# Designing a minibinder against an SRPBCC domain-containing protein

How do you grip a surface where greasy and charged side chains sit side by side? This site, on an SRPBCC domain-containing protein, mixes leucine, methionine and alanine with arginine and glutamate. A partner has to cover the nonpolar groups without stranding the charges away from water.

The target sequence: MPRPFWSSGIASGPGSESPSPPPPPPPPTRSERVLGHRLTSEIEIEAEAERVWAILTDFGAYPEWNPFVRAIEGALAPGARLAVLLQPSGTRAMAFRPTLQVVEAPRELRWLGRVLMPGIFDGEHRFVIEVLGAGRLRFEQSERFSGILVPFMRRSLDRDARRGFAEMNAALKARAEGGAGTA

Our starting point, a 68-residue minibinder: MTVTITKTKTVRGRFLVYIYTYSDDDDPEPKPAIVYYDRNDPPNDENDRQMRRLIRALAAAQRRRRRQ

Here is the predicted structure of the unmutated complex.
């Protein structure tokens, strides 16, 4: 599976000069996201990374602000099994039980959901916070779908999940910047 | 608030499909929440309690938004 576009910061280590950090990789184009069975979205938020992280990881508050991940429960620890109630706008709510894989405060939260057995339908969901400057960050939400059922579901996944990502991103921005979540 | 939850199940190929239908006294229209399980690894009582907790939390938040 391709690596996330921003996580390619391996071993181009510092020289004897004060190095600029490497630029993030460009986001995938719309065509690449669809063809690679990968959906990604991003939004810029004027807040500190720790503020956004606190909102993102306060699972008990999700029903108050999150129009997409409508409810979530579980320990904030790698290996923990979460319970998630997902409801893209205009769809039925669906529940699943992903496993947290990465909890790197204040930067990355990632989980893996699986239906039946590996290779049938897997979804890897990532939230990434990239600091752009003082009080400014980029929030990325992405999902990588894999398994033999994915080709039969691509059109609905693209439509419903993309909308859900965008609605969640906007609600997180509003909450982080000091407003109430958008209704 | 009183949240009413009913649970039905059906078998669809290799899946157990559980539908939790919920409503509350402020919004009595039934709403579905759907869960798929492996037929050979059915859910246990803790899975059911967890689903009911999630549904109640969502229903409570939806009620607060309707009353604003």
């Amino acid at each position: 599976m391709p690596r996330p576009f921003w996580s390619s910061g391996i071993a181009s280590g510092p020289g004897s000069e004060s190095p600029s950090p490497p630029p993030p990789p460009p986001p995938p184009t719309r065509s690449e996201r669809v063809l690679g069975h990968r959906l990604t979205s991003e939004i810029e938020i004027e807040a500190e990374a720790e503020r956004v992280w606190a909102i993102l990881t306060d699972f008990g508050a999700y029903p108050e602000w999150n129009p997409f991940v409508r409810a979530i429960e579980g320990a904030l620890a790698p290996g923990a099994r979460l319970a998630v109630l997902l409801q893209p706008s205009g769809t039925r709510a669906m529940a699943f039980r992903p496993t947290l894989q990465v909890v790197e405060a204040p930067r990355e939260l990632r989980w893996l959901g699986r239906v039946l057995m590996p290779g049938i339908f897997d979804g890897e969901h990532r939230f990434v916070i990239e600091v752009l400057g003082a009080g400014r960050l980029r929030f990325e939400q992405s999902e990588r779908f894999s398994g033999i059922l994915v080709p039969f579901m691509r059109r609905s996944l693209d439509r419903d999940a993309r909308r859900g990502f965008a609605e969640m991103n906007a609600a997180l921005k509003a909450r982080a910047e000091g407003g109430a979540g958008t209704a | 608030m009183t949240v009413t939850i009913t649970k039905t199940k059906t078998v669809r190929g290799r899946f157990l499909v559980y539908i939790y239908t919920y409503s509350d006294d402020d919004d009595p229209e039934p709403k579905p929440a759907i869960v798929y399980y492996d037929r050979n690894d059915p859910p246990n009582d803790e899975n059911d309690r967890q689903m009911r907790r999630l549904i109640r939390a969502l229903a409570a938040a939806q009620r607060r938004r309707r009353r604003q």

Every structure here is computed, and every effect on binding is a model's judgment rather than a measurement. Each round mutates the template, meaning the best design so far, and is compared with it.

## Round 1: V35I

V35I leaves predicted binding about the same, so the template stays. In the binder's third strand, valine rests on target A95. Isoleucine also reaches target R97, but that extra touch brings no evident benefit.

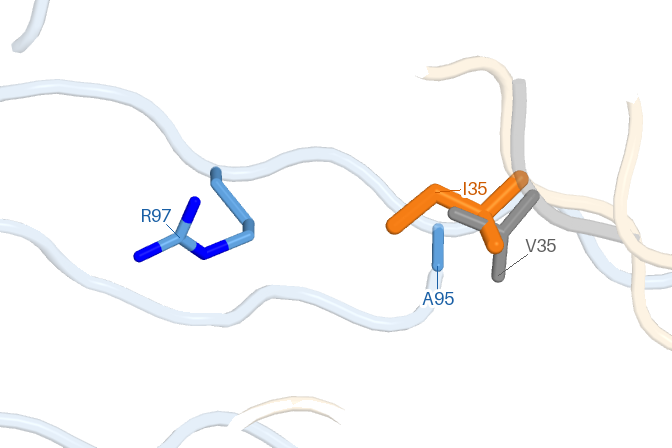
V35I beside target A95 and R97, with the old side chain gray, the new one orange and target residues blue. Here and below, any dashes link polar atoms that lie close in one sampled model; the text counts only contacts that most of the models share.

## Round 2: I34E

I34E is predicted to diminish binding sharply, and we discard it. Binder I34 lies against target R92, while its backbone hydrogen-bonds to target A93 and A95, strand to strand. Glutamate might seem a natural partner for arginine, yet the model finds no reliable placement. This pairing probably depends on a nonpolar, strand-favoring side chain.

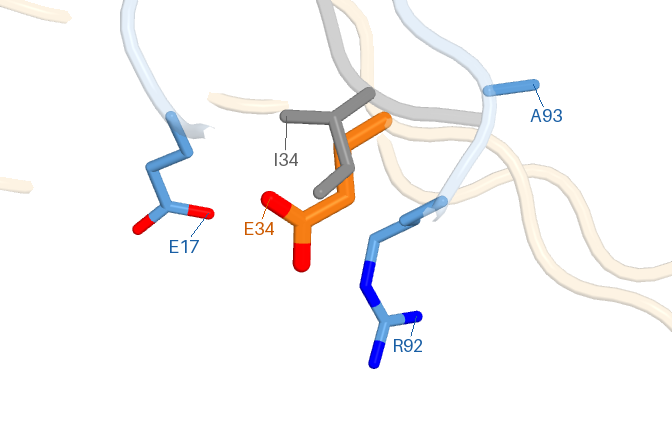
I34E with target E17, R92 and A93.

## Round 3: P32F + Y36V + Q50A + R65Q

This combination comes out far behind in the prediction and is dropped. The binder shifts: its strand positions 32 and 36 lose their packing on target R92 and M94, and helix position 50 loses a hydrogen bond to target E73. Binder Q65 bonds to the backbone of target E64, apparently too little compensation. No single mutation can be blamed.

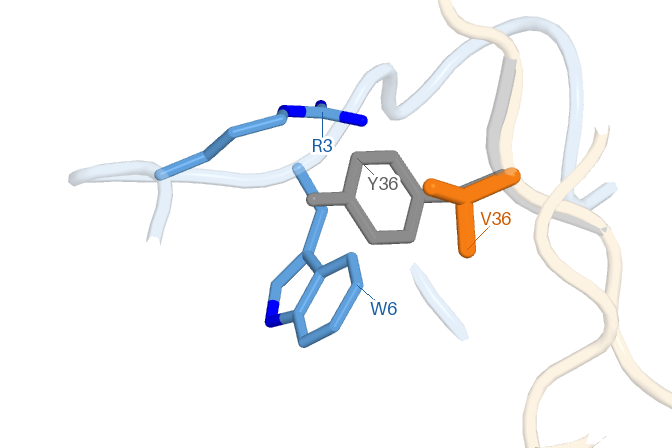
Y36V with target R3 and W6, the old binder laid onto the new pose.

## Round 4: A33S

With A33S, predicted binding diminishes steeply, and the template stands. Binder A33 only grazes target L85 and A93, yet serine leaves no convincing complex. A plausible reason is that a hydroxyl is costly to bury beside these nonpolar groups.

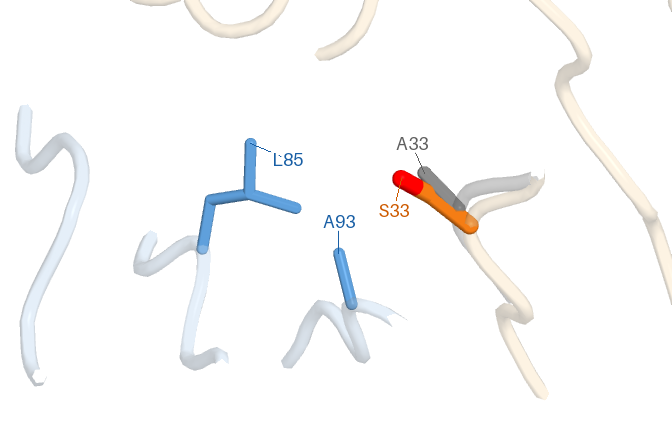
A33S with target L85 and A93, the variant laid onto the earlier pose.

## Round 5: A33S + R64E

The pair lands far behind in the prediction and is set aside. Binder R64, in the helix, forms a salt bridge with target E64, which glutamate would be expected to repel. No dependable pose emerges, but serine alone already has that effect, so we cannot judge the charge reversal.

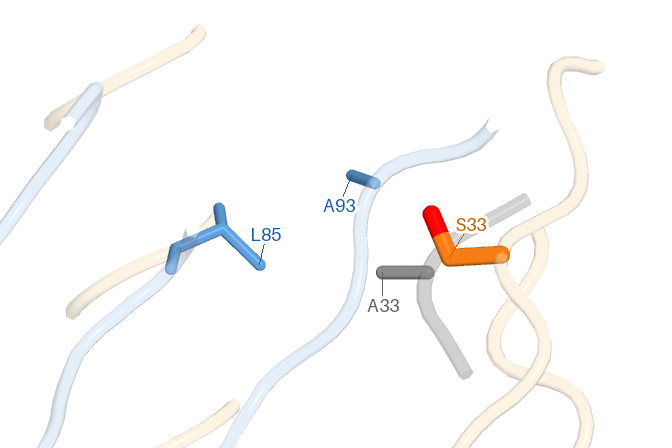
A33S with target L85 and A93, the double variant laid onto the earlier pose.

## Round 6: D38P

D38P is predicted to boost binding and becomes the template. Both residues, in the binder's third strand, pack against target L116. Proline replaces a charge with a rigid nonpolar ring, which likely suits leucine better. The gain comes although binder Q50 loses its hydrogen bond to target E73.

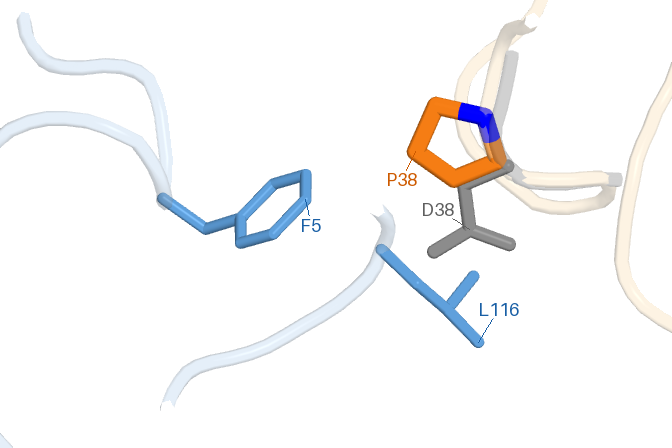
D38P with target F5 and L116.

## Round 7: A33V + R65K

These two come out ahead in the prediction, and we carry both forward. Binder V33 now sits firmly on target L85 and A93. In the binder's helix, R65 lay near target R70, a like charge; lysine keeps the hydrogen bond to the backbone of target P63 and adds one to target E64. Binder Q50 also regains its bond to target E73. Either mutation could be responsible.

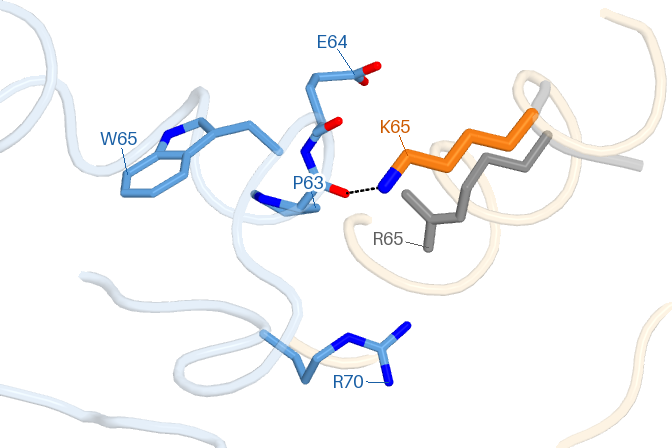
R65K with target P63, E64, W65 and R70.

## Round 8: Q62E

Q62E makes no real difference to predicted binding and is not kept. Glutamine in the binder's helix brushes target R70; glutamate forms a salt bridge with it, and the pose shifts. Perhaps the attraction only repays the cost of shedding water.

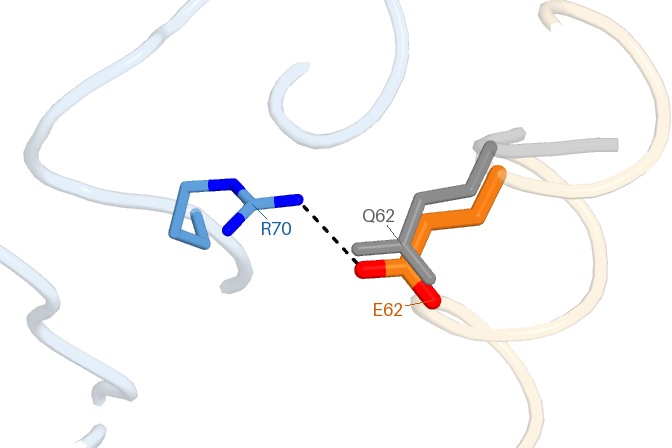
Q62E with target R70.

## Round 9: L54F + A61I

The prediction puts this pair far behind, so the template holds. In the helix, binder L54 lies on target A71, I72 and A83, and binder A61 on target P63. With both enlarged, the model cannot settle on a placement. Crowding at either position is a reasonable guess.

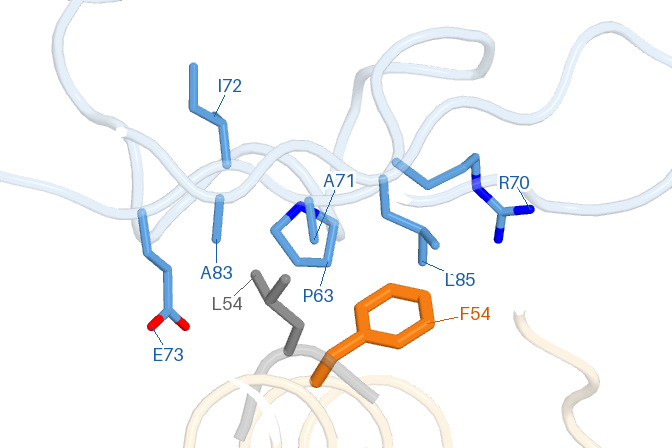
L54F with target P63, R70 through E73, A83 and L85.

## Round 10: V35A + N47E + L54A + Q62E

Together these are predicted to boost binding, giving us a new template. The pose shifts, with binder A54 settling on target E73 and L85, while binder A35 still meets target A95. In the binder's helix, E47 forms salt bridges with target R81 and R97, where asparagine hardly reached, and E62 pairs with target R70.

Smaller side chains may let the binder reseat itself while the acids meet arginines. We cannot divide the credit, though Q62E alone was neutral.

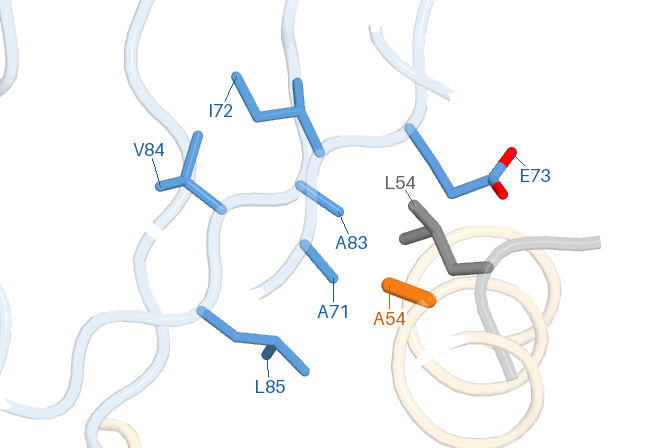
L54A with target A71, I72, E73, A83, V84 and L85.

## Round 11: D41F

Predicted binding holds level with D41F, and we keep the template. The binder's loop aspartate only skims target R81, and phenylalanine finds no lasting partner. Binder E47 loses its bridge to target R81 without an apparent penalty.

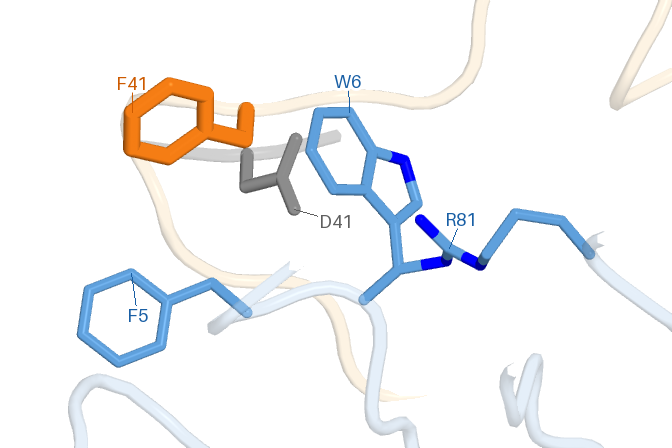
D41F with target F5, W6 and R81.

## Round 12: M51A

M51A comes out ahead in the prediction and enters the template. Methionine in the binder's helix packs against target A83 and A95, whereas alanine scarcely reaches A83. Binder E47 and Q50 lose some contacts too. These losses do not explain the gain; relief of crowding is one possibility.

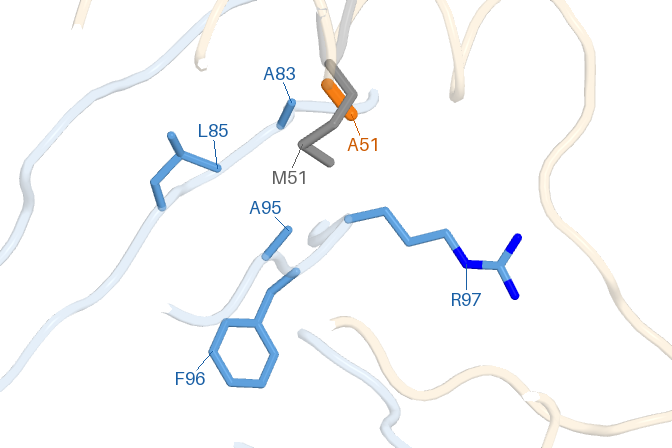
M51A with target A83, L85, A95, F96 and R97.

## Round 13: I34L + R53E + A54I + K65L

This set is predicted to diminish binding greatly and is rejected. No trustworthy pose remains, and there are several suspects. Binder R53 loses the positive charge that pairs with target E73, position 54 grows against target E73 and L85, and position 65 turns greasy beside target E64. Leucine at binder position 34 also favors a strand less than isoleucine does.

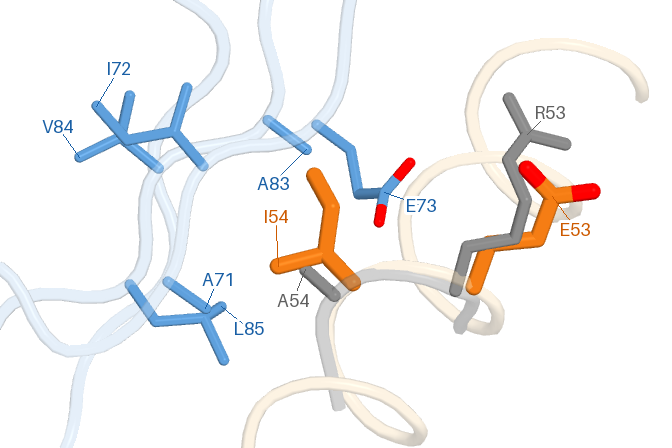
A54I and R53E with target A71 through E73 and A83 through L85, the variant laid onto the earlier pose.

## Round 14: V33W

V33W falls behind in the prediction, so valine stays. Binder V33 lies along target A93, M94 and A95. Tryptophan gives up A95 and spreads onto target R70, L85 and Q87. It touches more, but is probably too bulky for a comfortable fit.

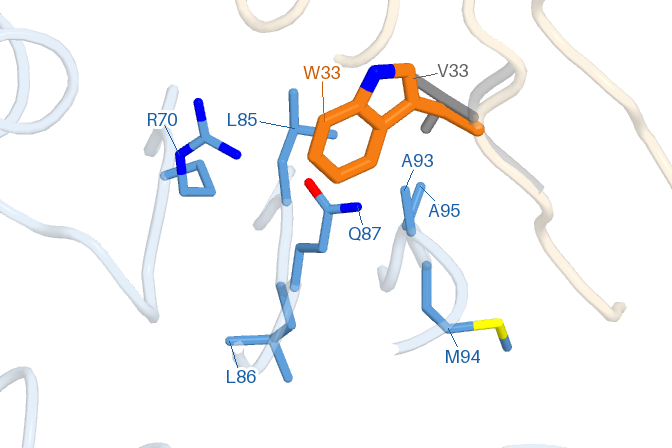
V33W with target R70, L85 through Q87 and A93 through A95.

## Round 15: Q50R

Q50R is a draw in the prediction, leaving the template unchanged. Both residues hydrogen-bond from the binder's helix to the backbone of target R81. Arginine adds packing on target E73, R81, L82 and A83, perhaps offset by the cost of immobilizing a long side chain.

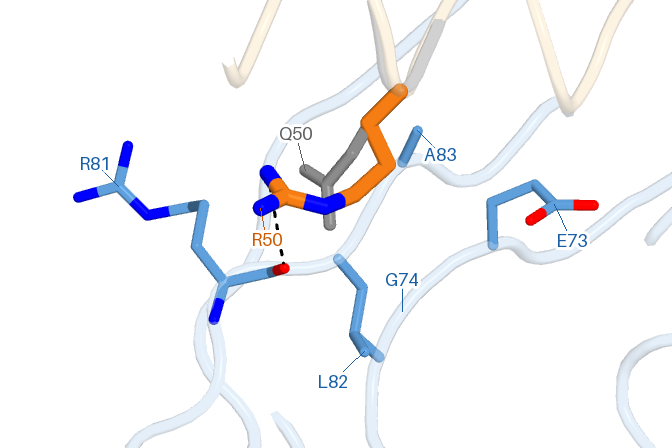
Q50R with target E73, G74, R81, L82 and A83.

## Round 16: F15L + A54K

Predicted binding diminishes heavily with this pair, and we drop it. Binder F15, in the second strand, covers target L116, and binder A54 sits against target E73 and L85. The variant has no credible pose. Lysine could pair with E73 but may not fit, and leucine offers less surface than phenylalanine; either could matter.

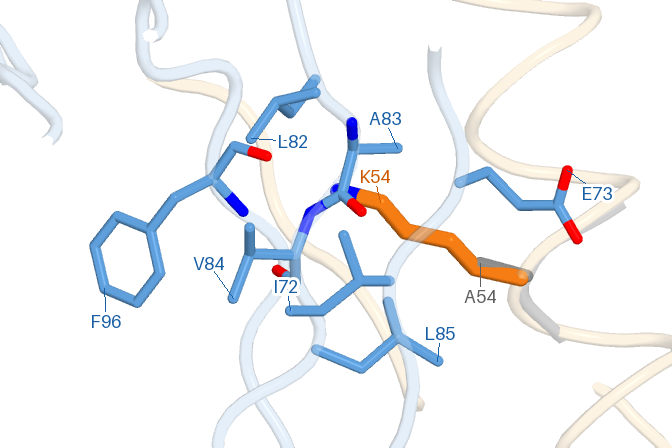
A54K with target I72, E73, L82 through L85 and F96, the variant laid onto the earlier pose.

## What this target wants

The best design comes from round 12 and carries A33V + V35A + D38P + N47E + M51A + L54A + Q62E + R65K. It comes out far ahead of the start in the prediction, with a confidently modelled interface.

Its sequence: MTVTITKTKTVRGRFLVYIYTYSDDDDPEPKPVIAYYPRNDPPNDEEDRQARRAIRALAAAERRKRRQ

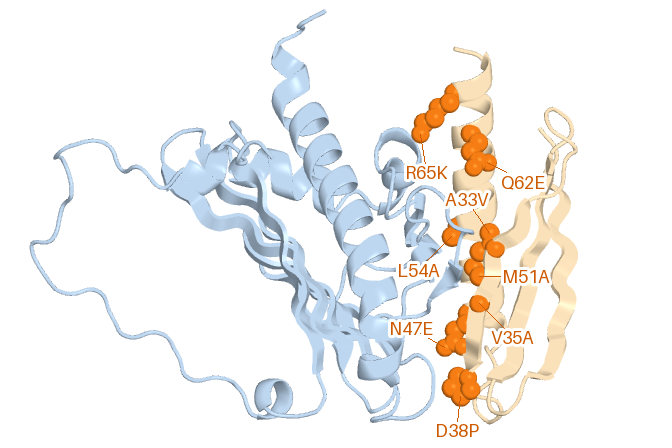
The final complex, target pale blue and binder pale orange, with side chains that differ from the start as orange spheres.

The predictions favor a binder strand paired with target A93 through A95, with isoleucine at binder position 34 and a modest nonpolar side chain, such as valine, at 33. Binder Y36 and Y37 cover target M94 and R97, while binder F15 and P38 give target L116 nonpolar company.

Along the binder's helix, they favor alanine at 51 and, with less direct evidence, at 54, beside L58 and A61. Complementary charges surround this packing: binder E47 meets target R81 and R97, binder R53 meets target E73, binder E62 meets target R70, and binder R64 meets target E64. None of these bridges is shown to help on its own.

The predictions argue against serine or tryptophan at binder position 33 and glutamate at 34, and suggest caution about enlarging A54. Above all, they favor side chains that fit over ones that simply touch more of the target.